Student: The target is bacterial aspartate ammonia-lyase: MISKTTLLGAAGEHYVMAQLLTRGLIAALAPQGVPNLDIVVSDIEGRRQFGVQVKSRQNRGSDGGWHMGEKHETIAAPSLFYCFVDFGDIGETVPVCYILPSETVAKVIRETHQAWLSRPGRLGQVRNNSKLRRLVPDYSSAYAPDPPVYALGWLDPYREAWHLLPSPDDASD

The starting nanobody, numbered sequentially along its chain, is: EVQLVESGGGLVQTGDSLRLSCAASGSISRLLGMAWFRQAPGKQRELVARVTSNGSTHYADFAKVRFTISRDTAKQTVYLQMSSLRPEDTAVYYCAVQDVSGTYWGQGTQVTVSS

The two are predicted to dock like this:
């Protein structure tokens, strides 16, 4: 049985592929079962290759963010990027993409989870380490590192930031 | 490396206005945004306002009506115009620059609002 979550993930992957193709890049879905990589991308001349991992959401959570896991603290490579897709109200709003280097995402996930772990629970208890992670546009004070670099607006610079992806003119990179 | 030079802090009275400025210099690779944060005694540092490289602005709830962030892109300078200041605005105000290479912080400037 195919779940609504599986369909939304596939929709996000195809939406991102369309965005990459309209920008003149060759994009193909990774083989089924390949971990941590959804789309393989190359320029037309084959000079730059990179991978994209897609995370999708629609309006239904209170924090406006995407589900992540403990593994995302360590998935980091110069040629690996995330595209976080916010479908908003499906059928009514235009999807918004946030493009981030995997190294940035790993850092954000590590720092915000560590900040949360370092603080006592509401009743003063030591918090248990869990495998749940979230990437959110505004991390609450319970998840705020010191200094609180991931406060409201931190994600906005990555909105539609397709220019952060490698291009043929960045071959020296 | 990015160097930040802050100015404009000081002692003022309730109801006064104050303008903070912060000039960024050095090796800015790909600017993502500039921001003001503040830290009152005994509290965690909190966002006041942010302006992104594409011009979007964001304000904390306490700042939305009374404070205005703006940027002079030619000078790589961010400003915070604070109006109708209250004693609860007393804090060290920090400039921050978000670049693809990392986040850089100023040393802070004290704003003290007396009743």
């Amino acid at each position: 049985m195919i779940s609504k979550t599986t369909l939304l993930g596939a929709a996000g992957e195809h939406y991102v592929m369309a965005q990459l193709l309209t920008r003149g890049l060759i994009a193909a879905l990774a083989p089924q079962g390949v971990p941590n990589l959804d789309i393989v991308v190359s320029d037309i001349e084959g000079r730059r290759q990179f991978g994209v991992q897609v995370k999708s959401r629609q309006n239904r959570g209170s924090d406006g963010g995407w589900h992540m896991g403990e593994k995302h603290e360590t998935i980091a490579a110069p040629s690996l990027f995330y595209c976080f897709v916010d479908f908003g109200d499906i059928g009514e709003t235009v999807p918004v993409c946030y493009i981030l280097p995997s190294e940035t995402v790993a850092k954000v996930i590590r720092e915000t989870h560590q900040a949360w772990l370092s603080r006592p629970g509401r009743l003063g208890q030591v918090r248990n380490n869990s495998k749940l992670r979230r990437l959110v546009p505004d991390y609450s004070s319970a998840y705020a590192p010191d200094p609180p670099v991931y406060a409201l607006g931190w994600l906005d610079p990555y909105r539609e930031a397709w220019h952060l992806l490698p291009s043929p003119d960045d071959a020296s990179d | 490396e990015v160097q930040l030079v802050e100015s404009g802090g000081g002692l003022v009275q309730t109801g006064d206005s104050l303008r903070l400025s912060c000039a960024a210099s050095g090796s800015i690779s790909r600017l993502l945004g500039m921001a003001w944060f503040r830290q009152a005694p005994g509290k965690q540092r909190e966002l006041v306002a942010r302006v992104t490289s594409n011009g979007s602005t964001h304000y904390a709830d306490f700042a939305k009506v009374r404070f205005t962030i703006s940027r002079d892109t030619a000078k790589q300078t961010v400003y915070l115009q604070m109006s109708s200041l209250r004693p609860e605005d007393t804090a060290v105000y920090y400039c921050a620059v978000q670049d693809v290479s990392g986040t850089y912080w100023g040393q802070g400037t004290q704003v003290t609002v007396s009743s």

Tutor: All structures and binding outcomes here come from computed models of the complex, not from measurements.

Student: The first round is S101V, in the binder's CDR3, where the serine has no steady contact with the target. What happens?

Tutor: It is a predicted loss, and the complex cannot be modelled with confidence. Valine may restrict the loop's shape, but the contacts offer no explanation. The starting design remains the parent.

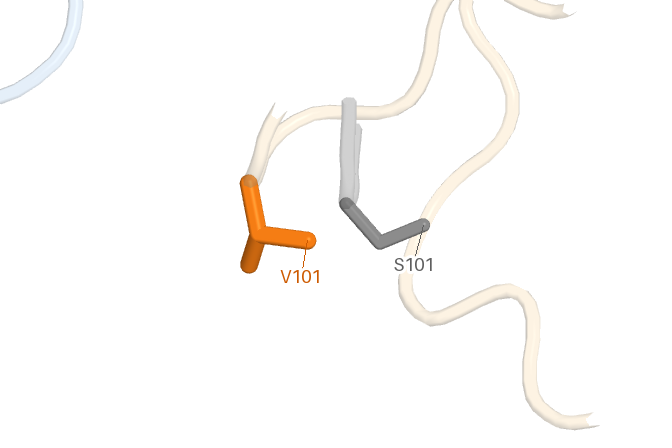
S101V is shown with the old side chain gray and the new one orange, while target residues, blue in these close-ups, are too distant to be drawn. Here and below, any dashes link polar atoms that lie close in one sampled model; a bond that most other predictions lack is treated as absent in the text.

Student: What about R50K in CDR2? The arginine hydrogen-bonds to the backbone of target L152 and lies against G153 and W154.

Tutor: The variant is predicted to bind worse, and its placement is uncertain. Lysine keeps the charge, so charge alone seems insufficient. Arginine's longer reach and flat, hydrogen-bonding tip probably suit this stretch of target backbone.

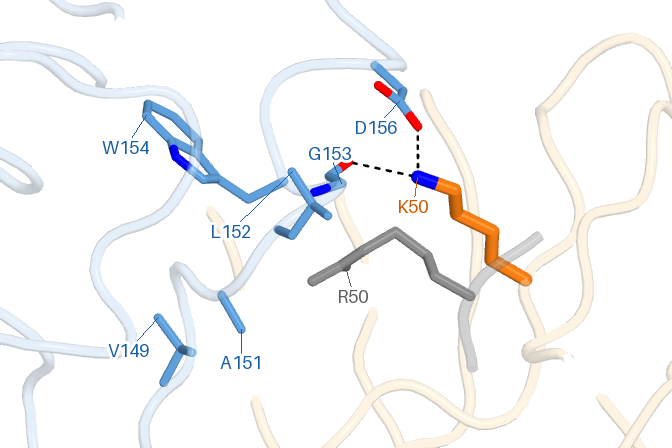
R50K is shown with target V149, A151, L152, G153, W154 and D156.

Student: Also in CDR2, the threonine at 52 rests against target D156 and P157. How does T52L do?

Tutor: It scores below the parent, with no reliable model of the complex. Leucine is larger and has no hydroxyl, likely a poor match for a spot beside an aspartate.

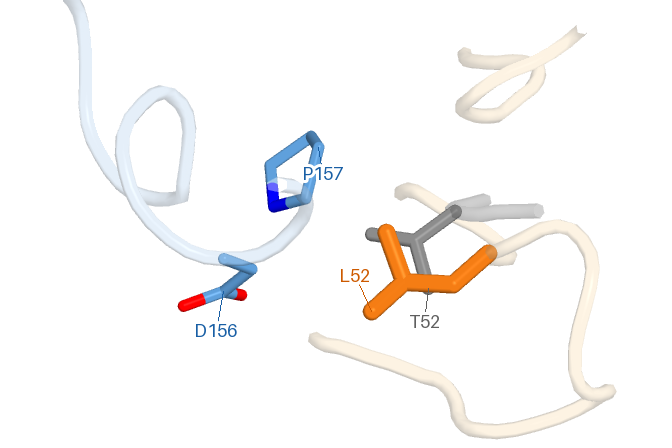
T52L is shown with target D156 and P157.

Student: And T103I in CDR3, where the threonine sits against target V149?

Tutor: That gives a predicted loss, again without a dependable binding position. Isoleucine might seem a natural partner for valine, but there may be little room for a bigger side chain.

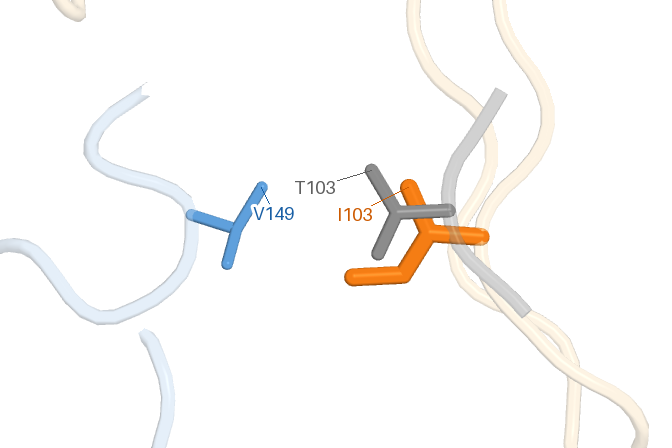
T103I is shown with target V149.

Student: I28T changes a CDR1 residue that makes no consistent target contact. Does it matter?

Tutor: It scores about level with the parent, which stays. The threonine makes no consistent contact either. Elsewhere, binder Q98 gains a hydrogen bond to the backbone of target W154, while binder R30 loses touch with target L164, and these shifts may offset each other.

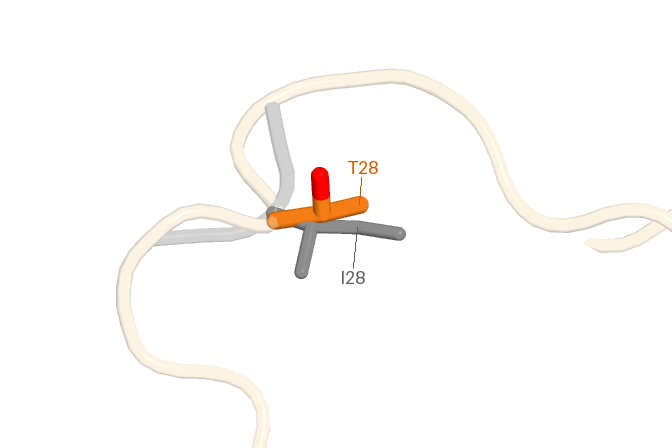
I28T is shown, with no target residue near enough to draw.

Student: Next is H58I in CDR2. The histidine lies against target G153 and D156.

Tutor: This one is predicted to bind worse, and no trustworthy arrangement emerges. A flat, polar ring plausibly suits a glycine and an aspartate better than a branched hydrocarbon does.

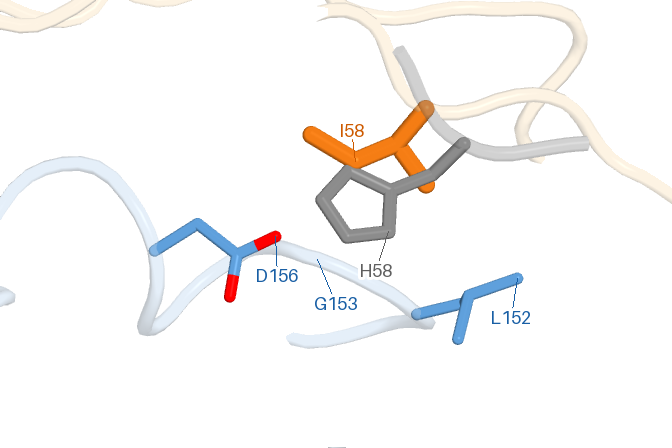
H58I is shown with target L152, G153 and D156.

Student: The leucine at 32 in CDR1 nestles against target P157 and Y158. What does L32F do?

Tutor: It brings a predicted loss and leaves the binding position unresolved. Phenylalanine is still hydrophobic, so its larger, rigid ring may be the difficulty.

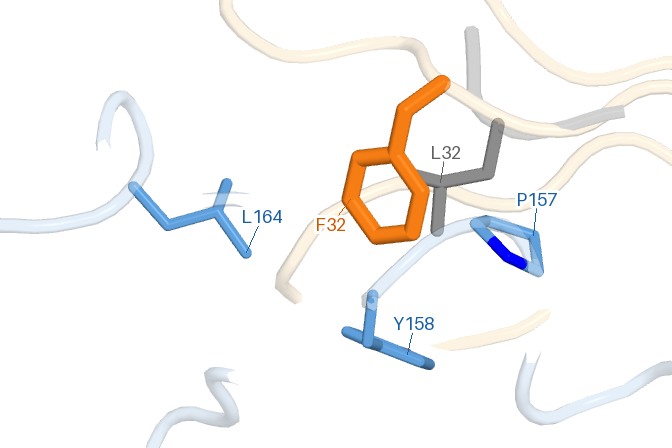
L32F is shown with target P157, Y158 and L164.

Student: And L32D, replacing that same leucine against target P157 and Y158?

Tutor: It also scores below the parent, with no convincing placement. Aspartate would put a charge against two largely nonpolar rings. Together, these mutations suggest the site needs both leucine's hydrophobicity and its shape.

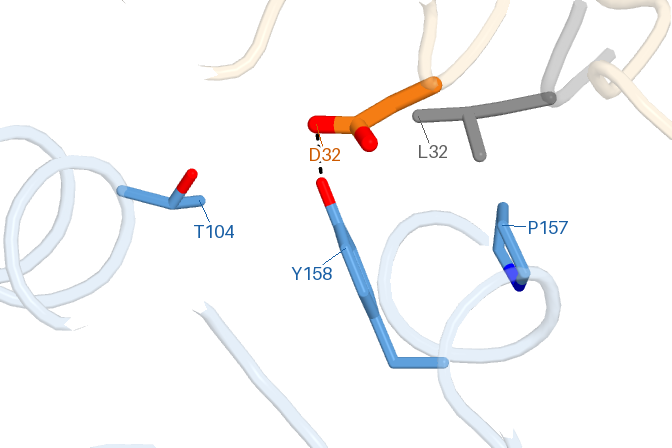
L32D is shown with target T104, P157 and Y158.

Student: Back at the CDR3 threonine that touches target V149, how does T103D fare?

Tutor: Predicted binding is essentially unchanged, and the parent stays. The aspartate only grazes V149, while binder L32 picks up a contact with target L164. Aspartate is close to threonine in size, so this position may tolerate charge more readily than bulk.

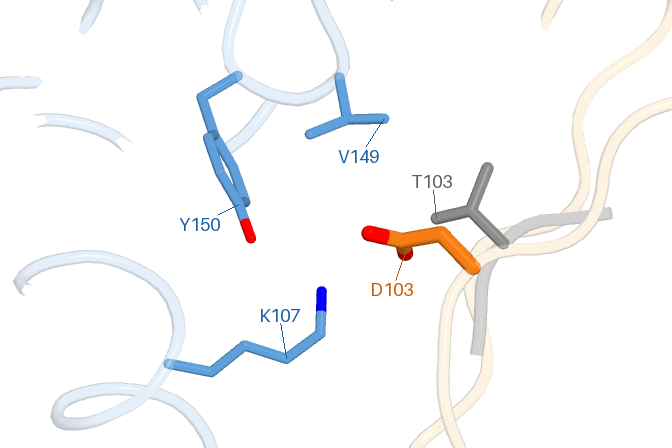
T103D is shown with target K107, V149 and Y150.

Student: What about S56N in CDR2? The serine only brushes target D156.

Tutor: That is a large predicted gain. The asparagine both hydrogen-bonds to D156 and rests against it. Its amide reaches farther than serine's hydroxyl, which probably lets it donate to an acidic group the serine could hardly reach. The S56N variant becomes the parent.

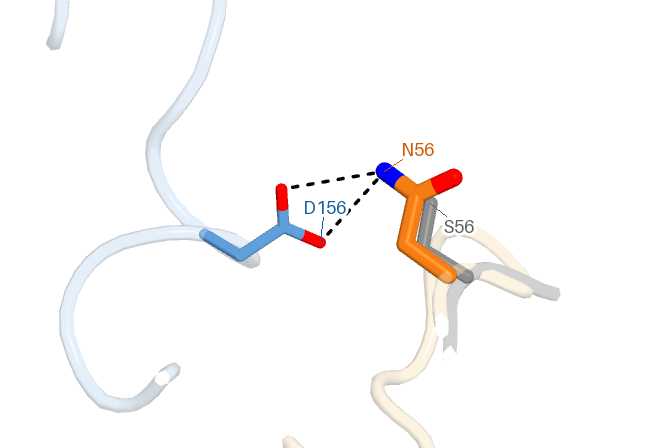
S56N is shown with target D156.

Student: On that parent comes V100P, in CDR3. The valine has no lasting contact with the target.

Tutor: The variant is predicted to bind better. Proline has no lasting contact either, so the contacts do not account for this. Its ring restricts the backbone and may hold CDR3 in a useful shape. The parent now carries S56N/V100P.

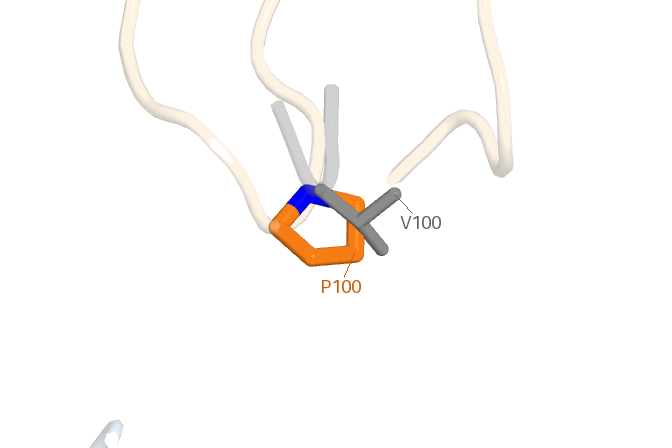
V100P is shown, with no target residue close enough to appear.

Student: S101V returns, now beside that proline. The serine still has no steady hold on the target. What is the result?

Tutor: It scores far below the parent. The valine just skims target T104 and K107, and binder W105 gains contact with target V149. However, binder R50 loses its hydrogen bond to the backbone of target A151, and binder Q98 loses its bond to the backbone of target V149. Valine is unfavorable in both backgrounds, perhaps because it shifts the loop and disturbs contacts farther away.

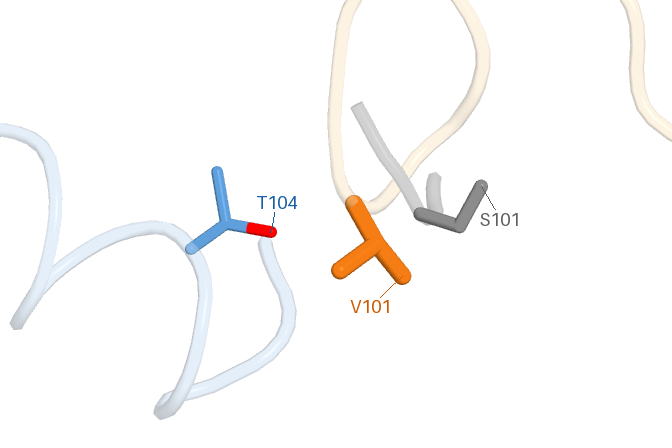
S101V is shown with target T104, with the old binder laid onto the new pose.

Student: How about T103H, again replacing the threonine against target V149?

Tutor: The outcome is a predicted loss, despite added contacts. Histidine keeps touching V149 and hydrogen-bonds to its backbone, binder W105 also meets V149, and the backbone of binder P100 bonds to target T104. Binder Q98 trades its bond to the V149 backbone for one to the backbone of target W154. As with isoleucine, extra bulk may be the problem, here perhaps displacing Q98. More contacts need not mean a better fit.

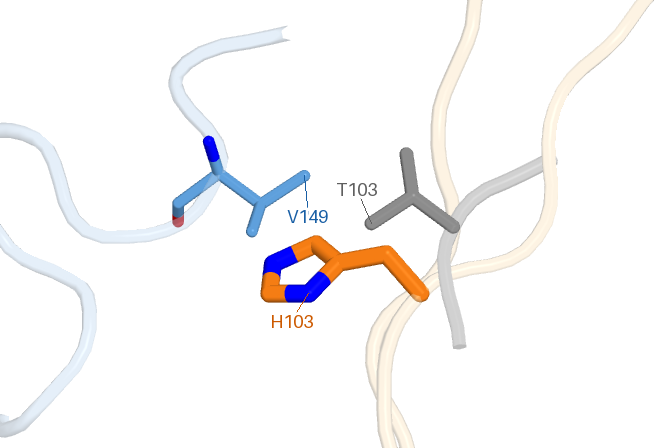
T103H is shown with target V149.

Student: In this parent, the CDR2 histidine at 58 touches target L152, G153 and D156. What does H58S do?

Tutor: It is predicted to bind much worse. The serine holds no steady contact, and the nanobody sits differently on the target. Serine is probably too short to cover the surface that the ring spans.

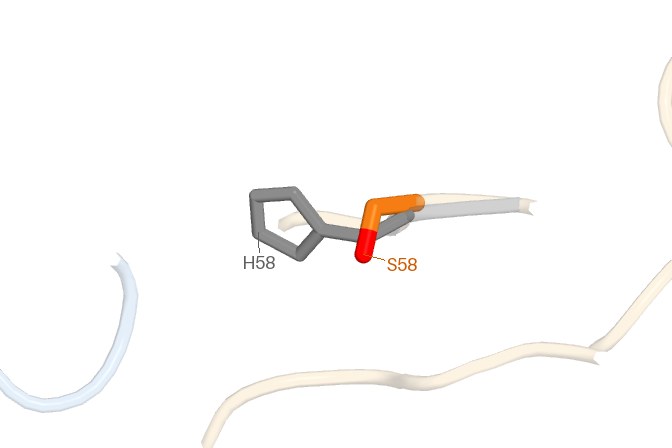
H58S is shown with the old binder laid onto the new pose and no target residue in drawing range.

Student: And H58I on this parent, replacing the same contacts with target L152, G153 and D156?

Tutor: That is a large predicted loss. Isoleucine still meets L152 and G153 but no longer touches D156. Serine offers polarity without size and isoleucine size without polarity, so histidine likely succeeds by offering both.

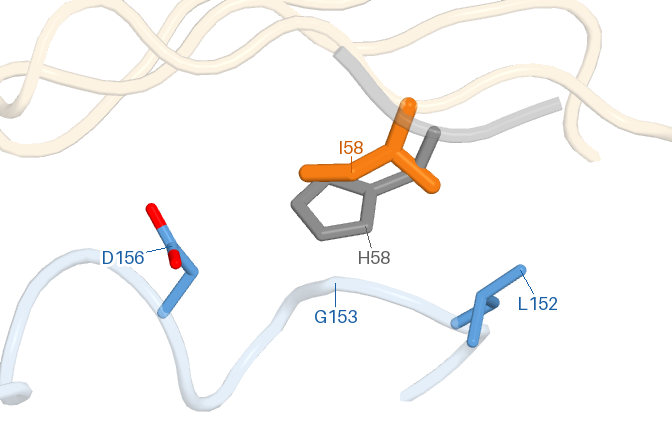
H58I is shown with target L152, G153 and D156.

Student: N54T changes a CDR2 asparagine that hydrogen-bonds to the backbone of target D156. How does it compare?

Tutor: It falls far below the parent in the predictions, and the complex has no dependable model. Threonine can form hydrogen bonds too, but it may be too short for this one, or its branching may strain the loop's turn.

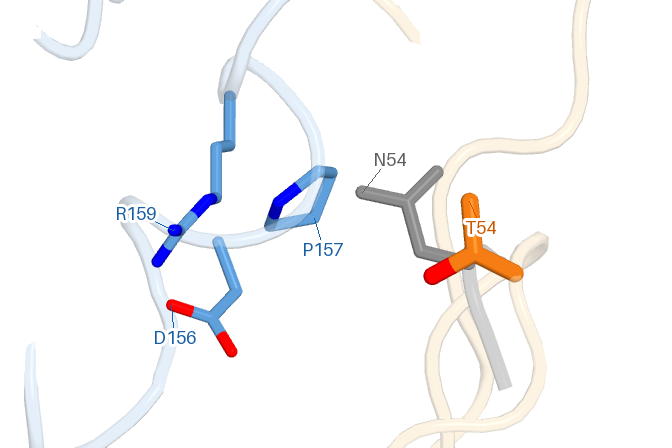
N54T is shown with target D156, P157 and R159.

Student: What about T52L on this parent? The CDR2 threonine now hydrogen-bonds to target D156, besides touching D156 and P157.

Tutor: The predicted loss is large, and the binding position is once more uncertain. Leucine's side chain cannot make that bond and may crowd its neighbors. Both rounds with this mutation point toward a small, polar residue here.

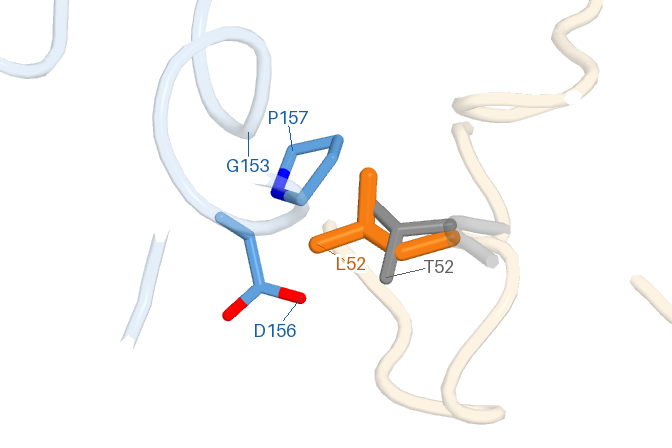
T52L is shown with target G153, D156 and P157, with the variant laid onto the earlier design's pose.

Student: And G102D in CDR3, where the glycine makes no regular contact with the target?

Tutor: It is predicted to bind far worse. The aspartate makes no regular contact either, so the contacts leave this unexplained. The loop may need a backbone shape that glycine adopts easily, or the added charge may be unfavorable.

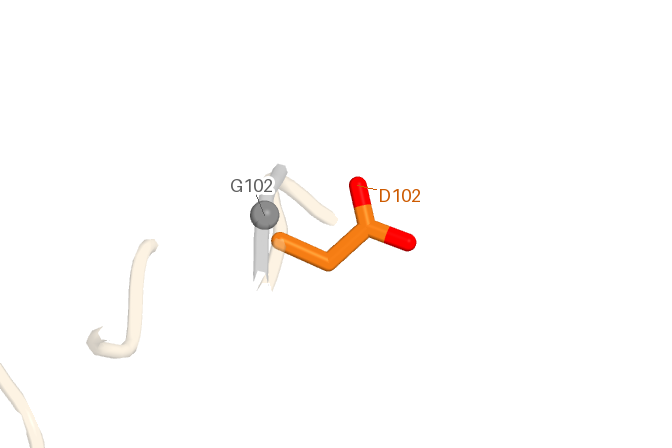
G102D is shown, with no target residue near enough to include.

Student: Which design comes out best overall?

Tutor: The one carrying S56N/V100P. It scores far above the starting nanobody, though its predicted interface is only moderately confident.

Its sequence is: EVQLVESGGGLVQTGDSLRLSCAASGSISRLLGMAWFRQAPGKQRELVARVTSNGNTHYADFAKVRFTISRDTAKQTVYLQMSSLRPEDTAVYYCAVQDPSGTYWGQGTQVTVSS

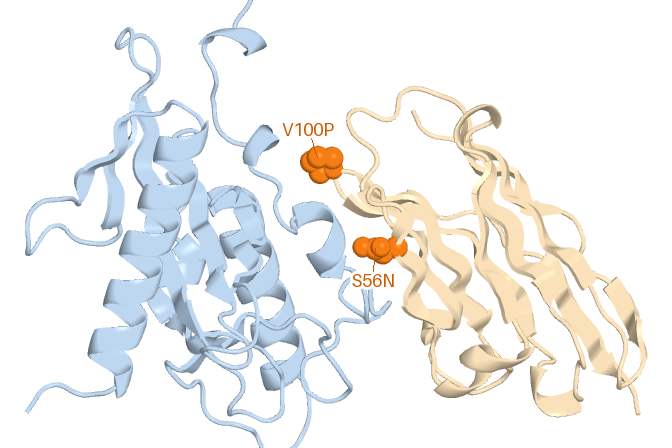
The whole final complex is shown with the target pale blue, the binder pale orange and the side chains changed by S56N/V100P as orange spheres.

Student: So what does this target want from a binder?

Tutor: The predictions favor a polar CDR2 gathered around target D156. Binder T52 and N56 hydrogen-bond to that residue, N54 bonds to its backbone, and H58 lies against it and target L152 and G153. That calls for a small hydroxyl-bearing residue at 52, amides at 54 and 56, and a polar ring at 58. Arginine is favored over lysine at binder position 50, where it bonds to the backbone of target A151 and L152.

Nonpolar contacts surround this core. Binder L32 fits against target P157 and Y158, and is preferred to either phenylalanine or aspartate. In the framework, binder F37 meets target P148, L47 meets target A151 and L152, and W105 meets target P147. In CDR1, R30 touches target L164. No round mutates those positions, so their preferences are unknown.

In CDR3, binder Q98 bonds to the backbone of target V149, and a compact residue at 103 sits against that valine. The models also favor P100, S101 and G102 in the binder, probably for loop shape, since none holds the target directly. They argue against hydrophobic replacements beside target D156, extra bulk at binder positions 32 and 103, and assuming that a loop residue is free to change because it touches nothing.